Biochemist: The target is the bacterial plasmid mobilization relaxosome protein MobC: MARPKGENTLRKHFKLTEETAKLLAECSKAENMNESEYIRYLLLNQSEHPRSKKLELEVMRLRNEINKIGLNINQLVKNNNSHIYSEDDKIELRIQMDMIKNLLERFSYSFGIL

The starting minibinder is: DDDDSPADEGLPPEERARRRRARRRHRRHIRFLKRLILGFLARVGRLLQRLKNGEDVEDVKRQLKKAAAAGEVIAALAQ

Structure prediction before any mutation:
């Protein structure tokens, strides 16, 4: 039996209190995840799943971190000003991060098939 | 035995043993690959933290390139 690439997700709807909805948004943002990813993280973390689920979570966390850095690359120069990144540095870093994102997607696909 | 499968029911003993060994080898291979990928993820994570901290950009760029090359080797082993 073959596993499809990037399994289809199921859409579910819940009603949350205003307090809980705010907590979900705040906690997921703090972990660099959207809310759906954060719920998955919590559930897999609590259930003591096999090492393969831990691996999937770590891939997801890194992917989201790379995306965030890519979106804010210009701001990195201003925040830690003792190392001013050149435009060439930014271009090279974007290329390298894209290569790493490609690898993360390939690893995620490989475990989805296996 | 953890390598037993209901799908082997009715097969000759020699064929059941062969399939059991193949499943064991596959599990060991997957475990090995996961270990390599976890090492790769840890290495990338440390480099991203250095980048966010504004540490030695030239070294971080060089180390990211090396990590990507190692990742390509791991991806090849996964195929």
């Amino acid at each position: 039996m073959a596993r499809p690439k990037g399994e289809n997700t199921l859409r579910k709807h819940f009603k949350l209190t205003e307090e809980t909805a705010k907590l979900l948004a705040e906690c997921s943002k703090a972990e660099n995840m959207n809310e759906s990813e954060y719920i998955r993280y919590l559930l897999l973390n609590q259930s003591e799943h096999p090492r393969s689920k831990k691996l999937e979570l770590e891939v997801m966390r890194l992917r989201n971190e790379i995306n965030k850095i890519g979106l804010n690359i210009n701001q990195l120069v201003k925040n830690n000003n003792s190392h001013i990144y050149s435009e060439d540095d930014k271009i090279e870093l974007r290329i390298q991060m894209d290569m790493i994102k490609n690898l993360l997607e390939r690893f995620s696909y490989s475990f989805g098939i296996l | 035995d953890d390598d037993d499968s209901p799908a082997d029911e009715g097969l000759p003993p020699e064929e059941r043993a062969r399939r059991r060994r193949a499943r064991r080898r596959h599990r060991r291979h997957i475990r090995f690959l996961k270990r390599l990928i976890l090492g790769f993820l840890a290495r990338v994570g440390r480099l991203l933290q250095r980048l966010k901290n504004g540490e030695d950009v030239e070294d971080v760029k060089r180390q990211l390139k090396k990590a990507a090359a190692a990742g390509e080797v791991i991806a090849a082993l996964a195929q």

Structural biologist: However plausible they seem, the structures and binding effects here are all computed, not measured.

Biochemist: Would you expect the first trial's binder replacements, D56N and E72P, to loosen its hold on the target?

Structural biologist: Yes, the predicted hold loosens greatly, and no reliable pose emerges. Loop residue D56 has no stable target contact, but E72, in helix 2, lies against target L103 and forms a salt bridge with R106. Proline removes that charge and may disrupt the helix, though the two replacements' effects can't be separated.

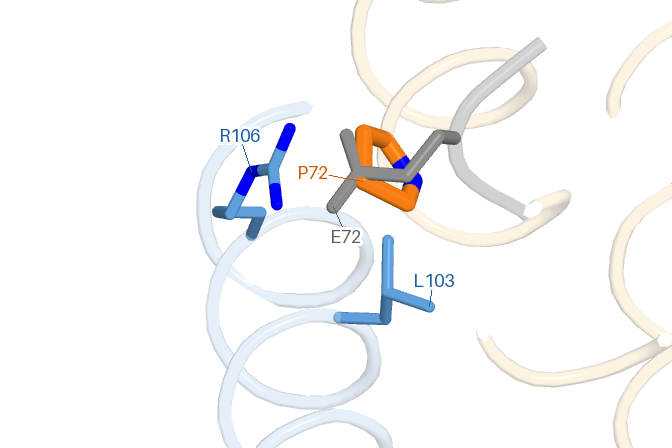
E72P overlaid on the earlier pose, with the old side chain gray, the new one orange, and target L103 and R106 blue. Dashes in these pictures mark polar contacts in a single prediction; the text counts only contacts that most of the models share.

Biochemist: Good or bad for binding: L41F?

Structural biologist: Bad, by prediction. In helix 1, leucine only grazes target L62 and L104, while phenylalanine presses against both, plus L55, V59 and F107. Other contacts form too, but binder K61 loses its backbone hydrogen bond to target Q96. The ring may disturb the fit elsewhere.

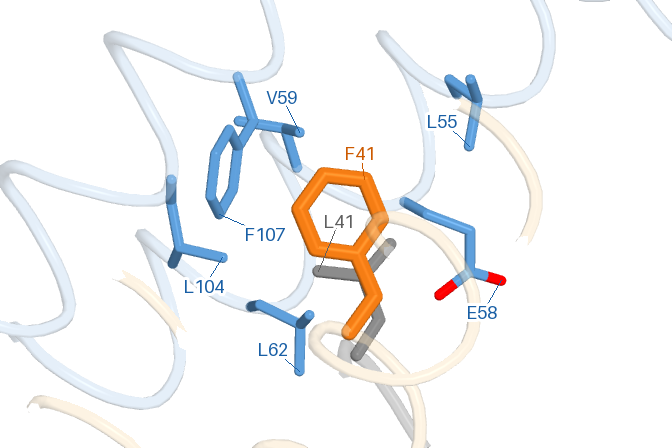
L41F with target L55, E58, V59, L62, L104 and F107.

Biochemist: Does L48Y with G71I weaken or strengthen binding?

Structural biologist: It sharply weakens predicted binding, leaving the pose uncertain. Binder L48, in helix 1, rests on target M97, and G71, in helix 2, skims target L103 and F107. Either larger side chain might crowd the interface.

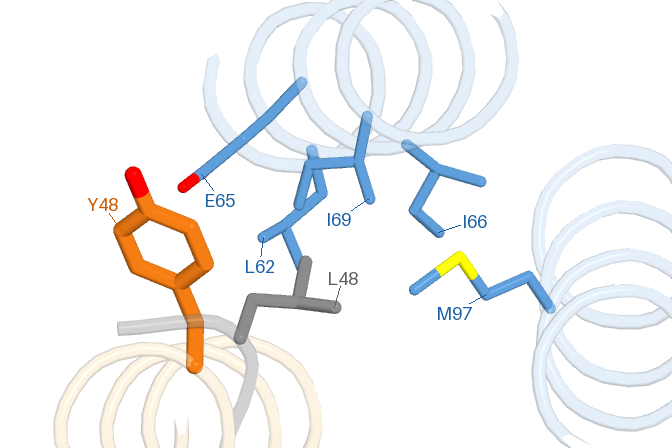
L48Y overlaid on the earlier pose, with target L62, E65, I66, I69 and M97.

Biochemist: How would you categorise L48K: affinity-enhancing, affinity-reducing or affinity-neutral?

Structural biologist: Affinity-reducing, as modelled. Lysine leaves target M97 for N72 and L76, and binder K61 again loses its hydrogen bond to target Q96. A charged side chain probably suits the nonpolar methionine less well than leucine does.

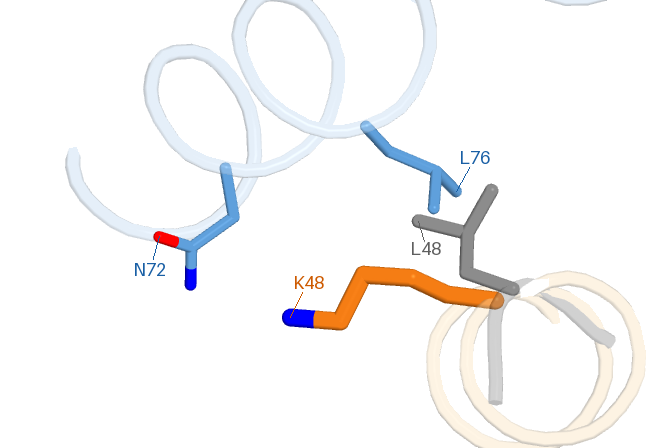
L48K with target N72 and L76, the old binder overlaid on the new pose.

Biochemist: Would you expect E72M to loosen the hold?

Structural biologist: Yes, the computed hold is far looser, with no dependable pose. Methionine suits a helix and could in principle cover target L103, but it cannot form a salt bridge with R106. Since the proline variant also suffers, the missing negative charge is a likely common cause.

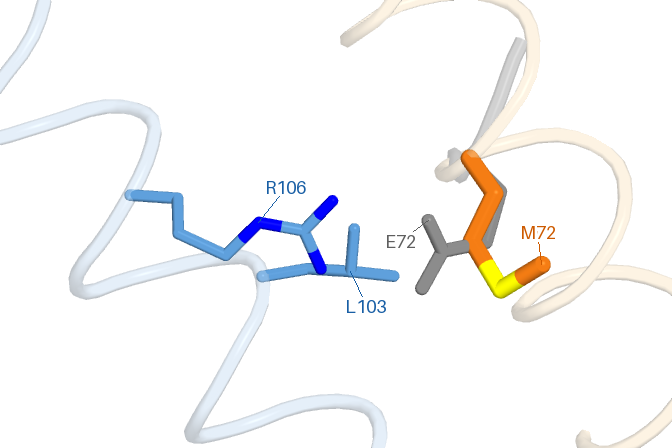
E72M overlaid on the earlier pose, with target L103 and R106.

Biochemist: Is L64E good or bad for binding?

Structural biologist: Very bad in the prediction, which cannot place the binder with confidence. L64, in helix 2, sits against target Q96, near nonpolar L93, M97 and I100. Burying a charge there would probably be costly.

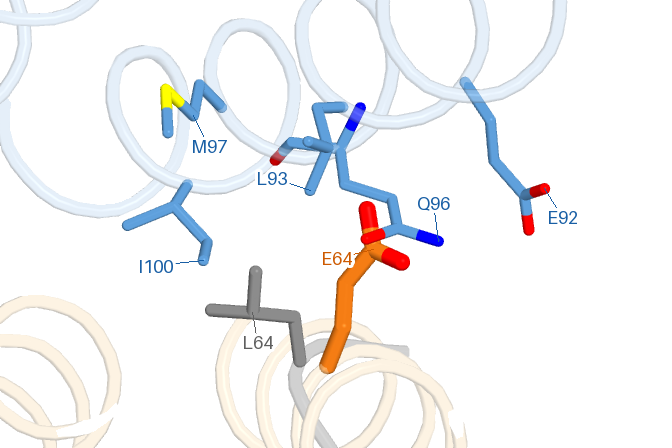
L64E overlaid on the earlier pose, with target E92, L93, Q96, M97 and I100.

Biochemist: Does L48A weaken or strengthen binding?

Structural biologist: It weakens modelled binding, so the starting design remains the running best. Alanine loses target M97 and only brushes I69. The pose shifts, and binder K61 gains packing against target D89 but loses its hydrogen bond to Q96. Taken with tyrosine and lysine, this suggests position 48 needs a medium-sized nonpolar side chain.

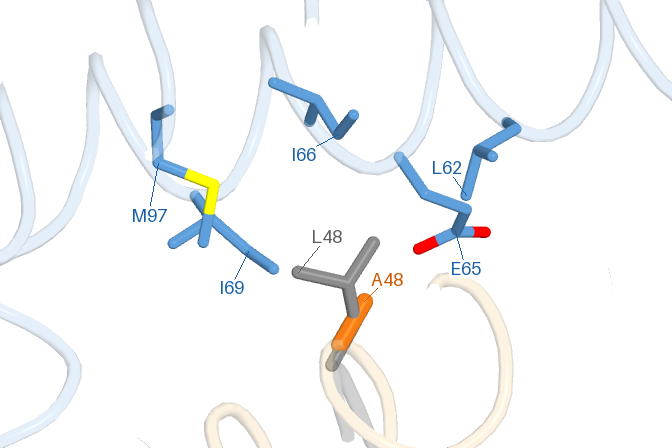
L48A with target L62, E65, I66, I69 and M97.

Biochemist: Is I37V affinity-enhancing, affinity-reducing or affinity-neutral?

Structural biologist: Affinity-enhancing, by prediction, and this variant becomes the running best. In helix 1, both isoleucine and valine lie against target F107 and F111. Valine keeps the branched, nonpolar character with one carbon fewer, but the unchanged contacts don't explain the gain.

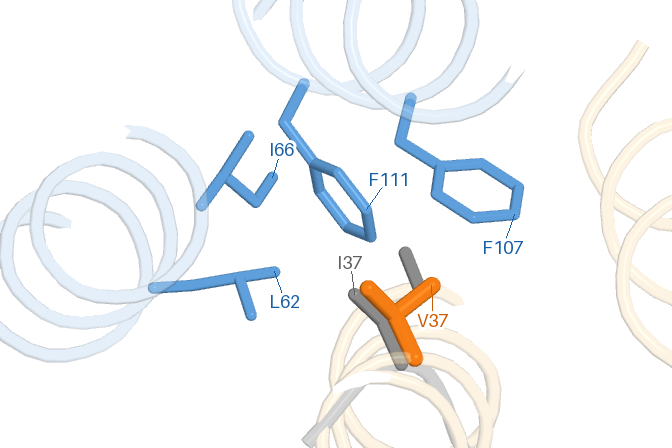
I37V with target L62, I66, F107 and F111, the old binder overlaid on the new pose.

Biochemist: With V37 carried forward, would L38K plus V57R loosen the hold?

Structural biologist: Yes, the expected hold is much looser, and the pose is unresolved. L38, in helix 1, has no consistent target partner, while V57, in helix 2, leans on target Y85. Both replacements trade nonpolar side chains for long, charged ones. Arginine may spoil the tyrosine contact, but this trial can't assign the blame.

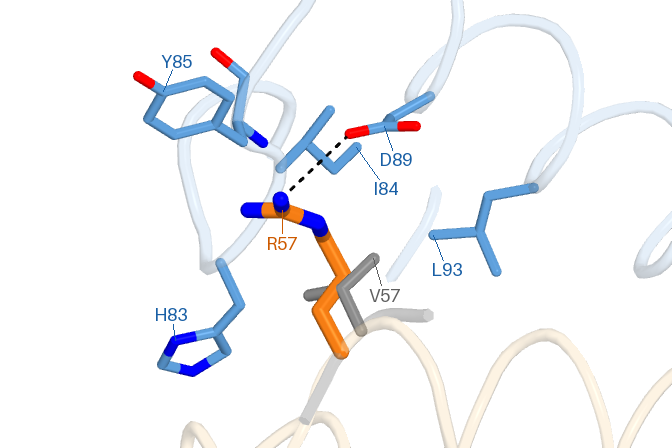
V57R with target H83, I84, Y85, D89 and L93.

Biochemist: Good or bad for binding: I74W?

Structural biologist: Very bad, as computed, with no trustworthy pose. I74, in helix 2, meets target F107. Tryptophan is also hydrophobic, but its broad, rigid rings may not fit beside that phenylalanine.

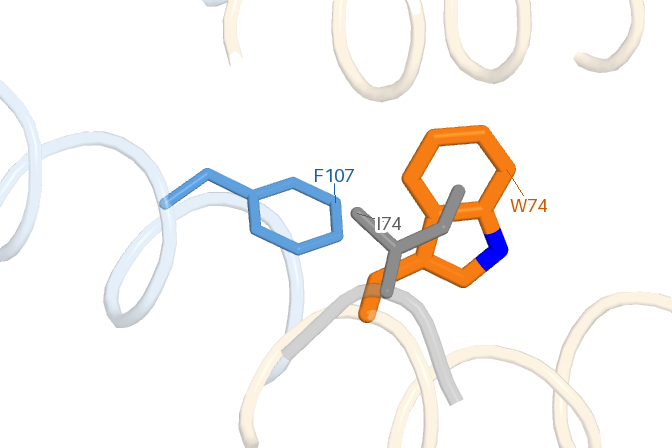
I74W overlaid on the earlier pose, with target F107.

Biochemist: Do A68I and A78V together weaken or strengthen binding?

Structural biologist: They strengthen predicted binding, and both join the running best. These helix 2 alanines scarcely reach the target, A68 near M99 and L103, and A78 near S110. Now I68 nestles against target Q96, M99 and I100, and V78 against F107, S110 and F111. Binder L38 also picks up target E58. The larger nonpolar groups plausibly fill spare room, though neither can be credited alone.

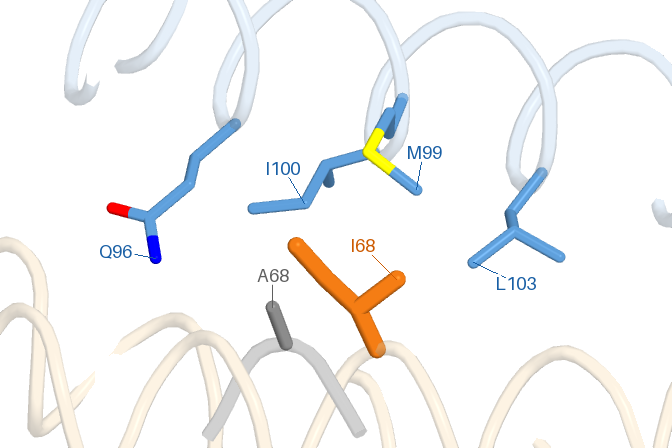
A68I with target Q96, M99, I100 and L103.

Biochemist: How would you categorise L38S for affinity: enhancing, reducing or neutral?

Structural biologist: Reducing, in the model. In the running best, L38 contacts target K54, L55 and E58. Serine gives up that packing for a hydrogen bond to target E58, which apparently doesn't repay the lost nonpolar surface.

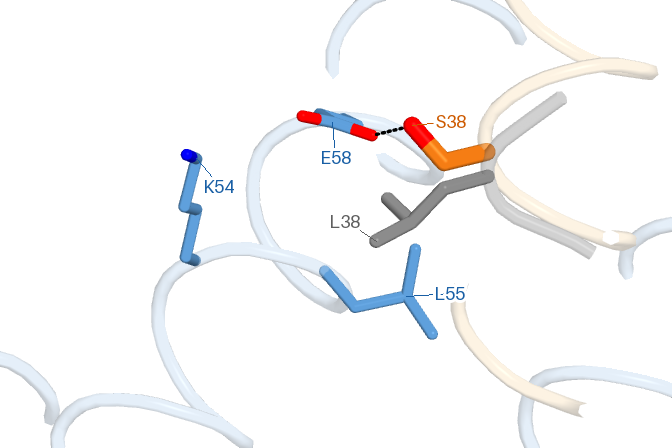
L38S with target K54, L55 and E58.

Biochemist: Would you expect V44Q with Q79H to loosen the hold?

Structural biologist: Yes, the predicted hold loosens greatly. Position 44, in helix 1, touches target L62 and I100 before and after, while the binder's terminal residue 79 has no lasting contact either way. The contacts alone don't explain the drop. I suspect the cost of burying a polar amide between nonpolar residues, but V44Q isn't isolated here.

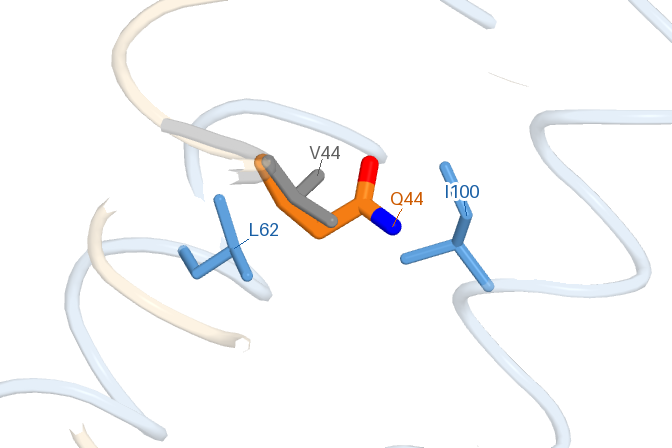
V44Q with target L62 and I100.

Biochemist: Is K34M good or bad for binding?

Structural biologist: Good, by prediction, and it is carried into the running best. Lysine at this helix 1 position meets target F111, and methionine adds L55, E58, V59 and L62. Its flexible, uncharged chain seems to suit this mostly hydrophobic patch. The pose also shifts: binder V37 and L38 move from target L55 to L62, L38 leaves target E58, and binder D2 reaches target R51.

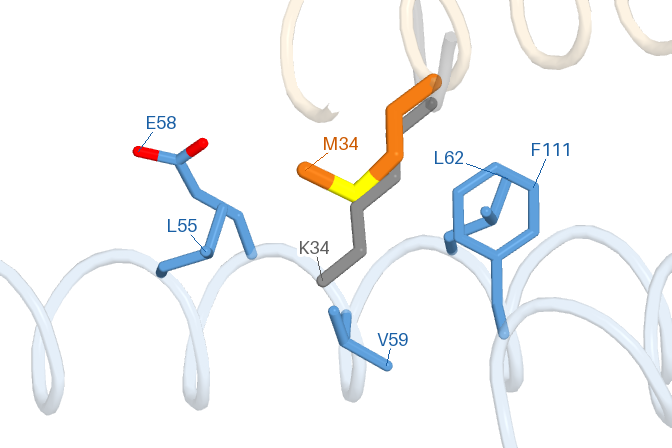
K34M with target L55, E58, V59, L62 and F111, the old binder overlaid on the new pose.

Biochemist: Does K61R weaken or strengthen binding?

Structural biologist: Neither; computed binding is about steady, so the running best keeps lysine. K61, in helix 2, forms salt bridges with target D89 and E92. Arginine retains the D89 bridge, the packing against E92 and L93, and the backbone hydrogen bond to Q96. Elsewhere, binder I30 gains target F111 while binder L64 loses target M97. Either positive side chain appears to suit this acidic patch.

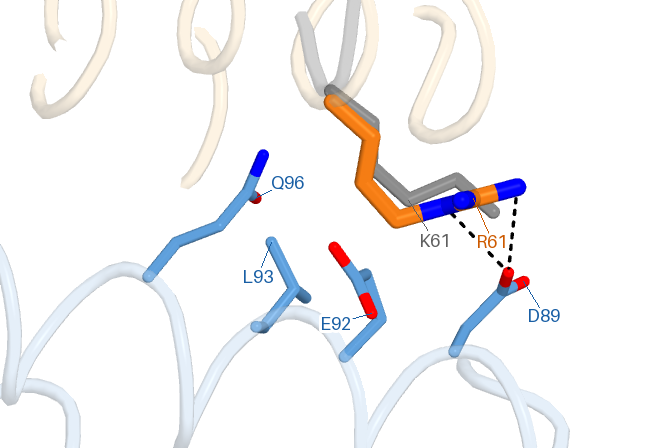
K61R with target D89, E92, L93 and Q96.

Biochemist: And G45W with K61Q: affinity-enhancing, affinity-reducing or affinity-neutral?

Structural biologist: Affinity-reducing, as predicted. G45, in helix 1, hardly contacts target I69, whereas tryptophan lies against target R61, L62 and E65. Binder Q61 keeps target L93 and Q96 and hydrogen-bonds to the backbone of D89, but both salt bridges vanish. Binder D2, K52 and V57 also lose contacts with target R51, N72 and D89, respectively. Lost charge, added bulk or both could be responsible.

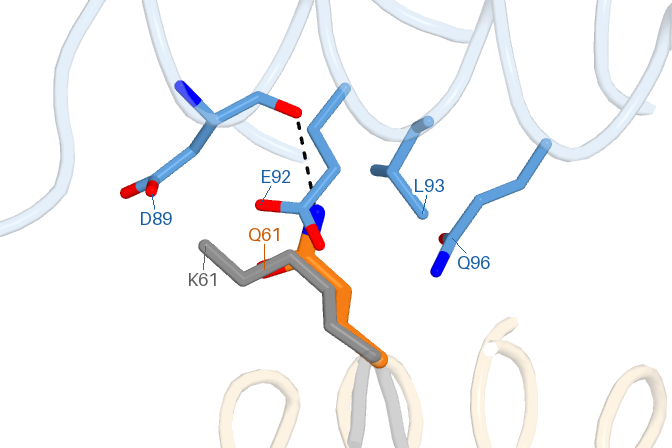
K61Q with target D89, E92, L93 and Q96, the old binder overlaid on the new pose.

Biochemist: Which design comes out best overall?

Structural biologist: The one carrying K34M, I37V, A68I and A78V. It has a confidently modelled interface and is predicted to bind far better than the start.

Its sequence is: DDDDSPADEGLPPEERARRRRARRRHRRHIRFLMRLVLGFLARVGRLLQRLKNGEDVEDVKRQLKKAIAAGEVIAALVQ

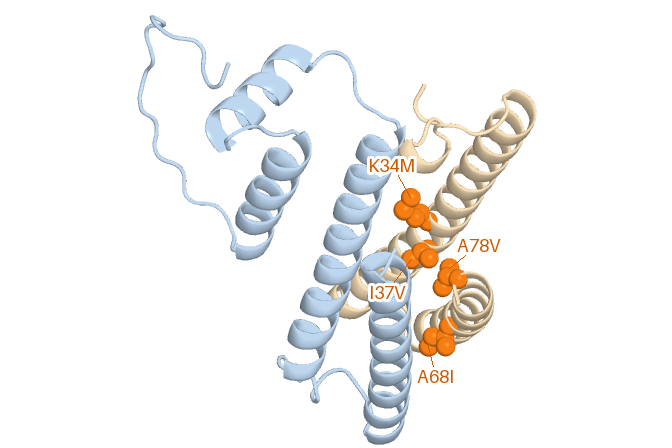
The whole final complex, with the target pale blue, the binder pale orange and the side chains that differ from the start as orange spheres.

Biochemist: So what does this target want from a binder?

Structural biologist: The predictions favor a long hydrophobic face across both binder helices. On helix 1, M34, V37 and L38 gather around target L62, with the first two also reaching F111, while F40, V44 and L48 cover target F107, L103, I100 and M97. On helix 2, L64 and I68 meet the target stretch from Q96 to I100, and I74 and V78 meet F107. Moderately sized nonpolar side chains are favored: methionine at 34, valine at 37, leucine at 38 and 48, and isoleucine at 68 together with valine at 78.

They also favor matched charges beside that face: lysine or arginine at binder 61 for target D89 and E92, and glutamate at binder 72 for target R106. They argue against removing those charges, shrinking position 48, or putting polar side chains at 38, 48, 64 and probably 44. Large aromatic replacements fare poorly at 41 and 74, as do the paired variants carrying them at 45 and 48, so extra bulk is best avoided there even when it adds contacts.